Researcher: The target is a bacterial DUF4258 domain-containing protein: MIRYDPHAFFQINRREILTSLVEETIANPDKIETKGNKCSFLKCYPERRKMLRVVTREDDHEYVITAYFDRRKPCG

The starting nanobody, numbered sequentially, is: QVQLVEYGGGSVQAGGYLRLSCVASGSSISDYWVGWYRQAPGKERELVASIEEGDTTYYADSVKGRFTISRDNAKNTVYLQMNSLKPEDTAVYYCAAIHRYYGGLVYWGQGTQVTVSS

Predicted starting complex, target first:
Amino acid sequence: MIRYDPHAFFQINRREILTSLVEETIANPDKIETKGNKCSFLKCYPERRKMLRVVTREDDHEYVITAYFDRRKPCG
Amino acid sequence: QVQLVEYGGGSVQAGGYLRLSCVASGSSISDYWVGWYRQAPGKERELVASIEEGDTTYYADSVKGRFTISRDNAKNTVYLQMNSLKPEDTAVYYCAAIHRYYGGLVYWGQGTQVTVSS
């Protein structure tokens, strides 16, 4: 079950990112990056032409720290 | 841990006002950051307003200047004052809470219907 850092939940919603996209990106990423105690899951959403980045704890991939569409990395 | 119940929904004419209440039980609402969300039929749930650290508030552009979120810790309640209501404000309104310190699961109320007729 997905859990959130307190700051993350409202910020993700302000960015109009559905919880279902967060879950989908963690479950079926195009790319995974690990840096320190954090893990990033990246997935291309062709309709948006952007990569969604979901950042979690490295030791708990169901704990979301933040999520955003990376406008520097278009995909499609 | 926390249970939330919304009150104050109803039907009003455009230009009217309503005040929604999100009443918490099982925990003190002061331990939580709280937001109001709405969902119109066939649309996605959207954040309308939140009250967060230090009682800092956020408002969606569509409601800014018309809606006010506030907190009354003595009554364990968060309010949404809705003024100058428009038909496009018609939706089910939900309150949601997340623990301000630990985060974790998001707790949701069951929702209250707001209907604004022209």

Modeller: All structures and effects on binding here are computed, not measured.

Researcher: Is the W33Y+R100P+L105K candidate predicted to bind more strongly or weakly than the starting design?

Modeller: Far more weakly, with no reliable pose. In CDR1, W33 covers the target's P6, H7 and F10. In CDR3, R100 grazes target P6, while L105 rests on target M1 and R3. Lysine might repel that arginine, but the substitutions' effects can't be separated.

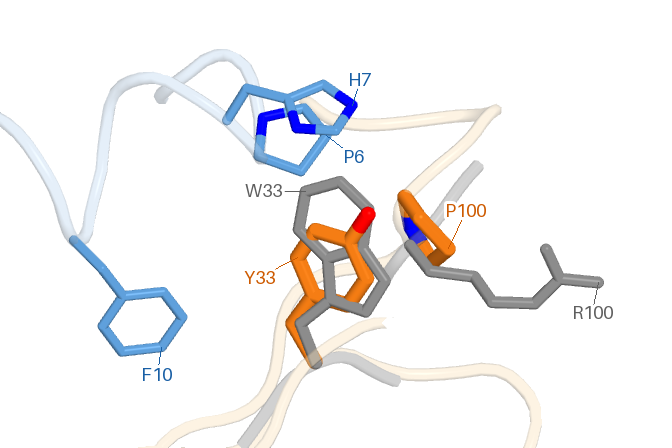
W33Y and R100P near target P6, H7 and F10, with old side chains gray, new ones orange and target residues blue. In every panel, a dashed line is a polar contact in that particular model; the text counts only contacts that most of the models share.

Researcher: Claim: R100K makes a better binder. Agree or disagree?

Modeller: Agree, it is predicted to bind better and becomes the working design. Both side chains are positive and only brush target P6, so the contacts don't explain the gain.

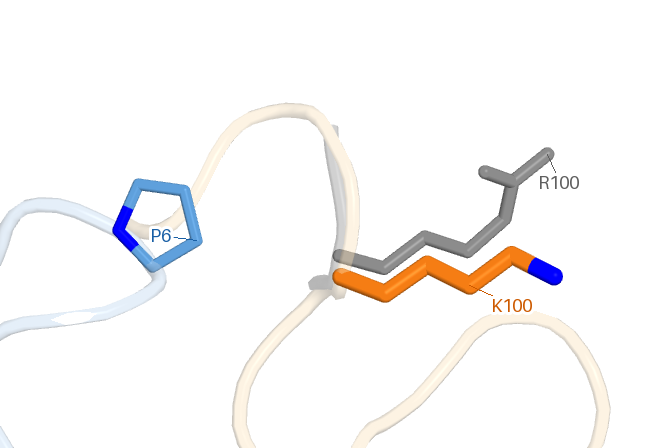
R100K beside target P6.

Researcher: Do you estimate that S50R+E52D+Y101F strengthens, weakens or preserves binding?

Modeller: Weakens it greatly, by this estimate, leaving no dependable pose. In CDR2, S50 and E52 lie against target F10, and E52 forms a salt bridge with target R14. Arginine could crowd that spot, and the shorter aspartate may not reach its partner. Y101, in CDR3, only skims target P6.

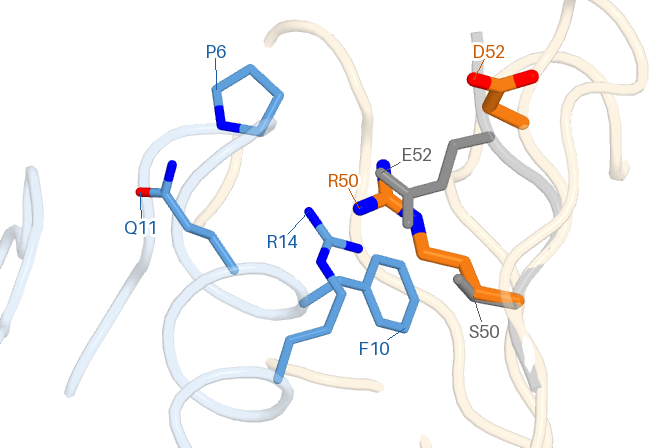
S50R and E52D, overlaid on the earlier pose, with target P6, F10, Q11 and R14.

Researcher: Say we engineer in Y58E+V106Y. Gain, loss or no real change?

Modeller: A large predicted loss, with the binder's placement uncertain. Y58 in CDR2 leans on target R14, and V106 in CDR3 sits against target Y4 and F9. Glutamate could in principle pair with arginine, but tyrosine may be too bulky for the valine's place.

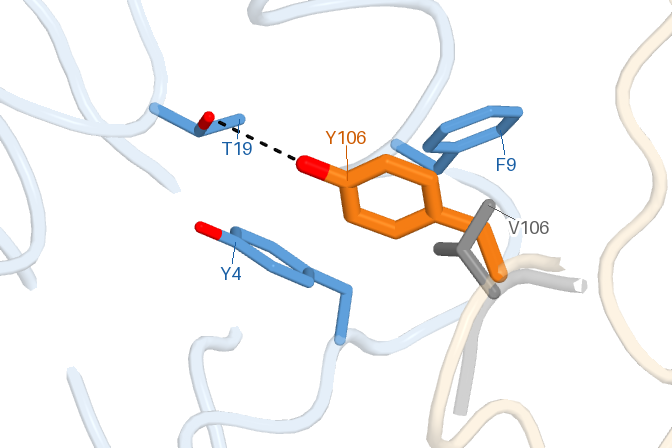
V106Y with target Y4, F9 and T19.

Researcher: True or false: G103D would cost some binding.

Modeller: True, much is predicted to be lost. This CDR3 glycine lightly touches target Y4, D5 and P6, whereas aspartate just grazes target R3. The loop may sit differently, though such faint contacts explain little.

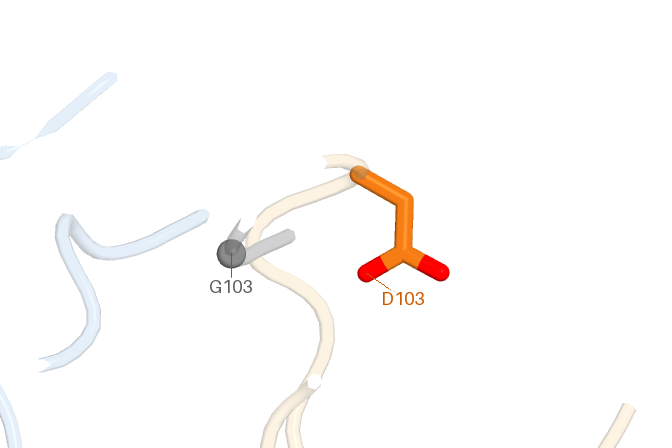
G103D, with the old binder overlaid on the new pose and no target residue near enough to draw.

Researcher: Is Y58P stronger or weaker than the working design?

Modeller: Weaker, in the prediction. Tyrosine offers target R14 a broad aromatic face, while proline hardly reaches it in this pose, which may account for the drop.

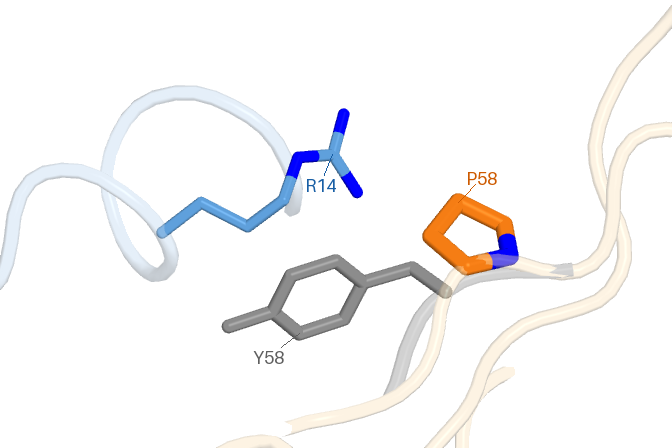
Y58P beside target R14.

Researcher: Claim: G35P+S50P+G103K binds better. Do you agree?

Modeller: Disagree; it is predicted to bind far worse and finds no convincing pose. G35 in CDR1 borders target F10, S50 presses against it, and G103 skirts target Y4, D5 and P6. Prolines might distort the nanobody's strands beneath F10, though the lysine could also contribute.

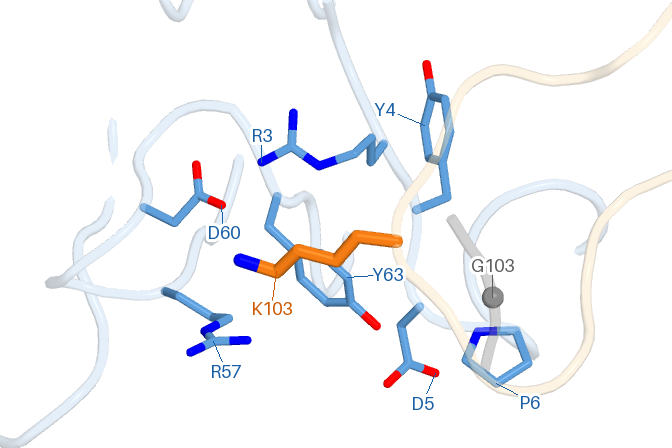
G103K, overlaid on the earlier pose, near target R3, Y4, D5, P6 and Y63.

Researcher: What is your estimate for W33Y+K100P?

Modeller: Much weaker predicted binding, without a trustworthy pose. Tyrosine puts a hydroxyl where W33 covers target P6, H7 and F10, and proline constrains the loop near P6. L105 is intact, so the first candidate's L105K isn't needed for a collapse.

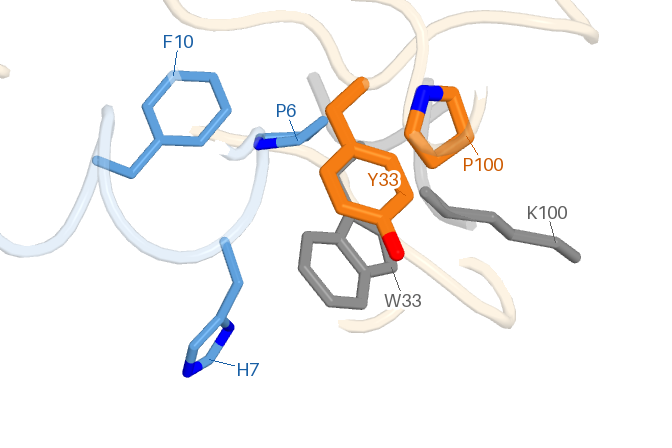
W33Y and K100P with target P6, H7 and F10.

Researcher: Say we introduce W33F+Y101K+Y102R. Gain, loss or no change?

Modeller: A predicted gain, making this the working design. F33 keeps the packing on target P6, H7 and F10 with a smaller, nonpolar ring. In CDR3, position 101 still just brushes target P6, and 102 target P6 and Y63. This comparison can't assign the credit.

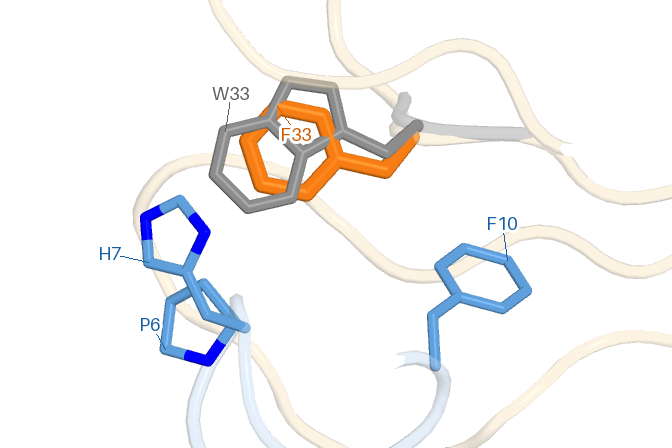
W33F against target P6, H7 and F10.

Researcher: True or false: E52R+G103V+V106I would cost binding.

Modeller: True, the predicted loss is large and the pose unresolved. E52R replaces the salt bridge to target R14 with like charges, a plausible cause. However, valine also stiffens the loop at 103, and isoleucine adds bulk against target Y4 and F9.

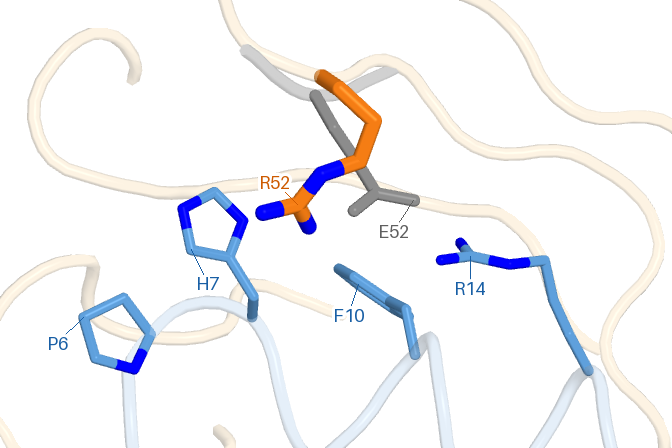
E52R, overlaid on the earlier pose, with target P6, H7, F10 and R14.

Researcher: Is F33W stronger or weaker than the working design?

Modeller: Predicted weaker. The restored tryptophan meets target P6 and H7 but misses F10, which it reached in the starting design. With the present CDR3, phenylalanine appears to fit better.

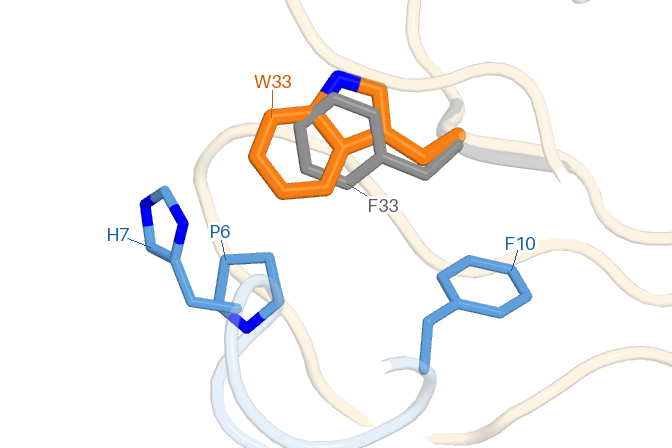
F33W with target P6, H7 and F10.

Researcher: Claim: G35A+E53D improves binding. Agree or disagree?

Modeller: Disagree; predicted binding is far worse. A35 loses glycine's light touch on target F10, and framework Y37 stops packing on that ring too. In CDR2, D53 grazes target H7 as E53 does. The added methyl may disturb F10's seat, though it isn't tested alone.

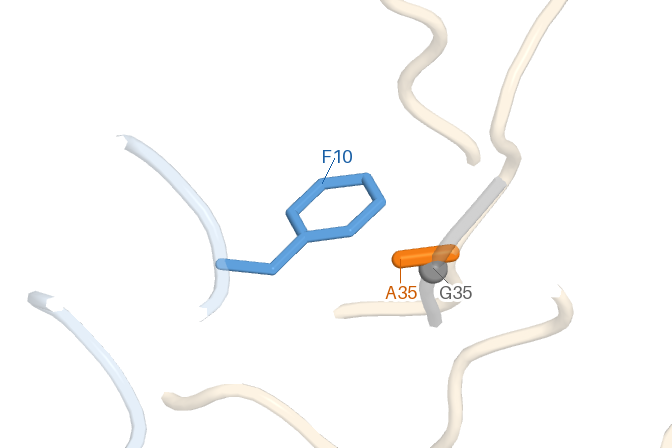
G35A near target F10.

Researcher: Would E53L+G104S strengthen, weaken or preserve binding?

Modeller: Weaken it sharply, by this estimate. L53 actually packs more closely on target H7, and S104 in CDR3 retains glycine's backbone-to-backbone hydrogen bond with target Y4. The contacts leave this loss unexplained.

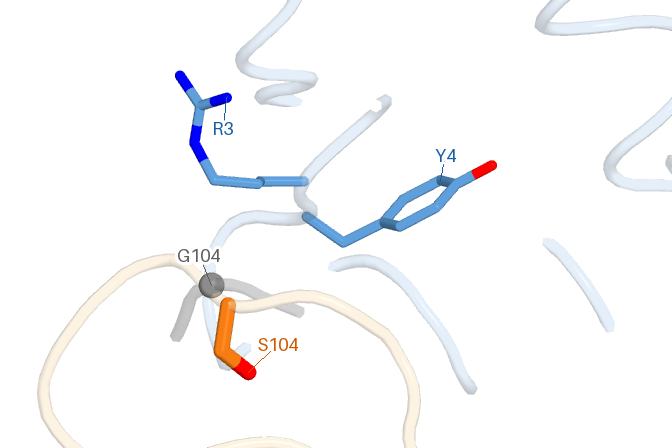
G104S beside target R3 and Y4.

Researcher: Say we build F33Y+I98Y+L105I. Gain, loss or no change?

Modeller: A large predicted loss, with no settled pose. F33 covers target P6, H7 and F10, I98 in CDR3 meets target Y4, and L105 lies on target M1 and R3. Added bulk or altered branching could spoil these fits. Each Y33 candidate so far fares badly, but always alongside other substitutions.

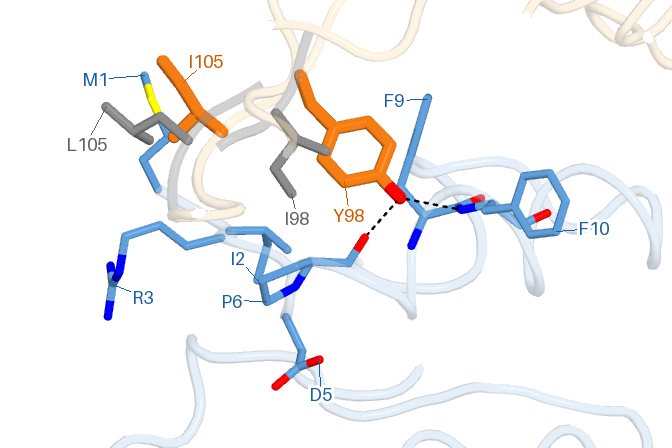
I98Y and L105I near target M1, R3, P6, F9 and F10.

Researcher: True or false: H99R+K101R+V106F would give up binding.

Modeller: True, a great deal in the prediction, and no pose is credible. H99 and K101 in CDR3 merely skim target P6, while V106 nestles against target Y4 and F9. Crowding at 106 would fit the tyrosine and isoleucine results, although none isolates it.

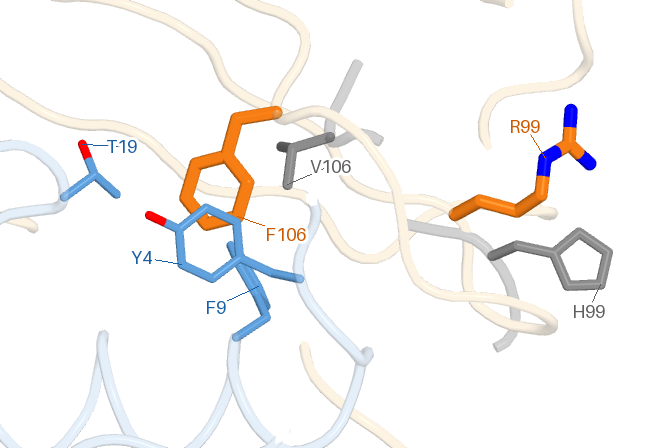
V106F and H99R, with target Y4, F9 and T19.

Researcher: Is G103D stronger or weaker on the present working design?

Modeller: Neither, it is predicted about on par, so it isn't kept. Aspartate again trades light contact with target Y4, D5 and P6 for a brush with R3. Binder E53 gains a hydrogen bond to target H7, and I98 gains packing on target P6 and F9. Framework Y37, E44 and L47 let go of target F9, L18 and N13, respectively. These changes may cancel out. The earlier penalty apparently depends on residues 33, 101 or 102.

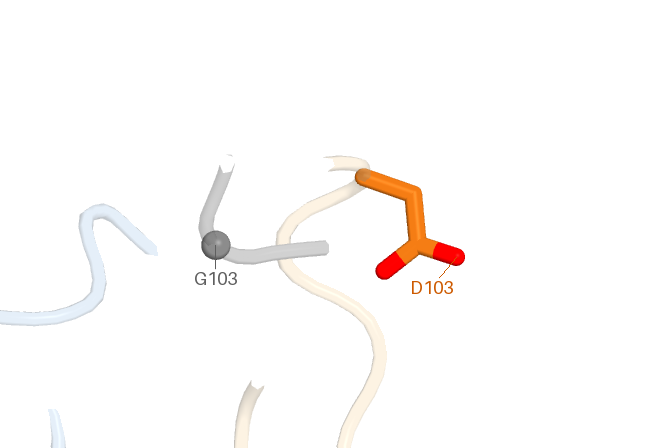
G103D, with the old binder superposed on the new pose and no target residue close enough to show.

Researcher: Claim: Y58P+G103D binds better. Agree or disagree?

Modeller: Agree, it is predicted better and becomes the working design. P58 now packs on target R14, while D103 grazes target R3 and Y63. Binder S50 gains a hydrogen bond to R14, and E53 both hydrogen-bonds to and packs on target H7. The same framework contacts go as with G103D alone. Since that substitution alone is neutral here, proline seems to help in this setting, perhaps by letting R14 settle near S50.

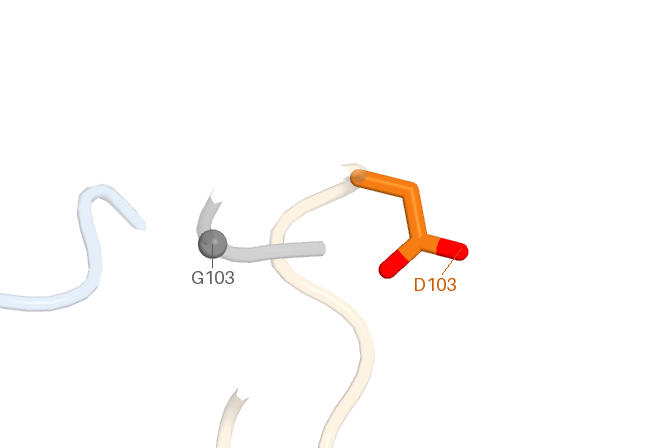
G103D, with the old binder aligned to the new pose and no target residue within drawing range.

Researcher: What do you estimate G104T does to binding?

Modeller: It weakens binding greatly, by this estimate. The backbone hydrogen bond to target Y4 disappears, and binder L105 comes off target R3. Together with the serine candidate, this suggests that the loop needs glycine's small size or backbone freedom here.

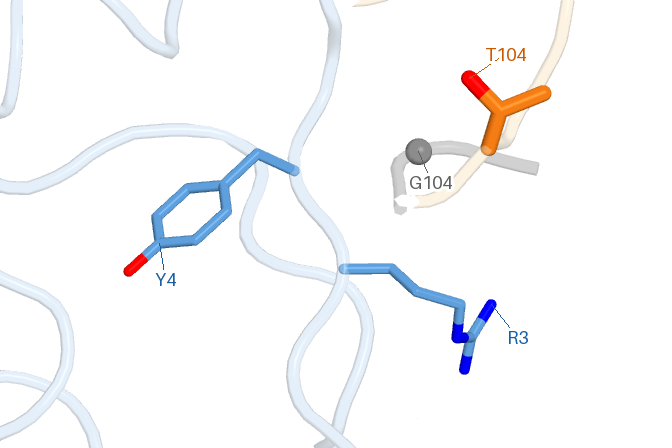
G104T beside target R3 and Y4.

Researcher: Which design is best overall?

Modeller: The one carrying W33F+Y58P+R100K+Y101K+Y102R+G103D, predicted to bind far better than the start, with a confidently modelled interface: QVQLVEYGGGSVQAGGYLRLSCVASGSSISDYFVGWYRQAPGKERELVASIEEGDTTPYADSVKGRFTISRDNAKNTVYLQMNSLKPEDTAVYYCAAIHKKRDGLVYWGQGTQVTVSS

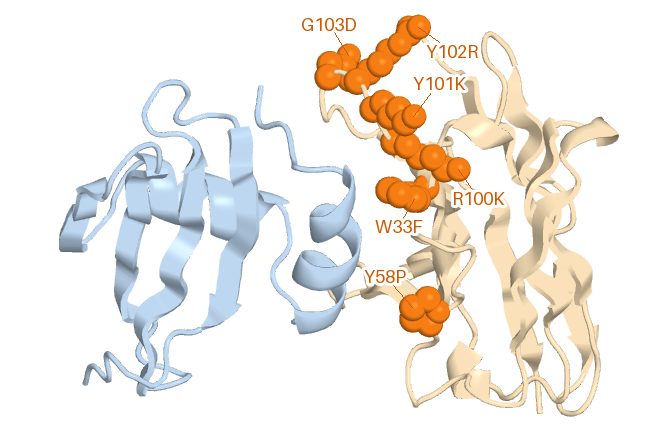
The final complex, with the target pale blue, the binder pale orange and side chains that differ from the start as orange spheres.

Researcher: What does this target want from a binder?

Modeller: The predictions favor enclosing the target's helical F10 with binder F33, Y37, L47, S50 and E52, with glycine retained at 35. At 33, phenylalanine is preferred to tryptophan and also covers target P6 and H7.

Polar partners complete that patch. Binder E52 forms a salt bridge with target R14 and S50 a hydrogen bond, while E53 hydrogen-bonds to target H7 and Y37 to target N13. P58 also lies against R14, but is favored only with D103 and the accompanying changes.

Along the target's N-terminal stretch, the predictions favor binder G104 for its backbone bond to Y4, with aliphatic side chains around it: L105 on target M1 and R3, V106 on Y4 and F9, and I98 on Y4, P6 and F9. Binder positions 100 to 102 contact little and accept positive residues.

They argue against threonine at 104 and, less firmly because the substitutions come in groups, against tyrosine at 33, extra bulk at 35, 50, 98 or 106, and shortening or reversing the charge of E52.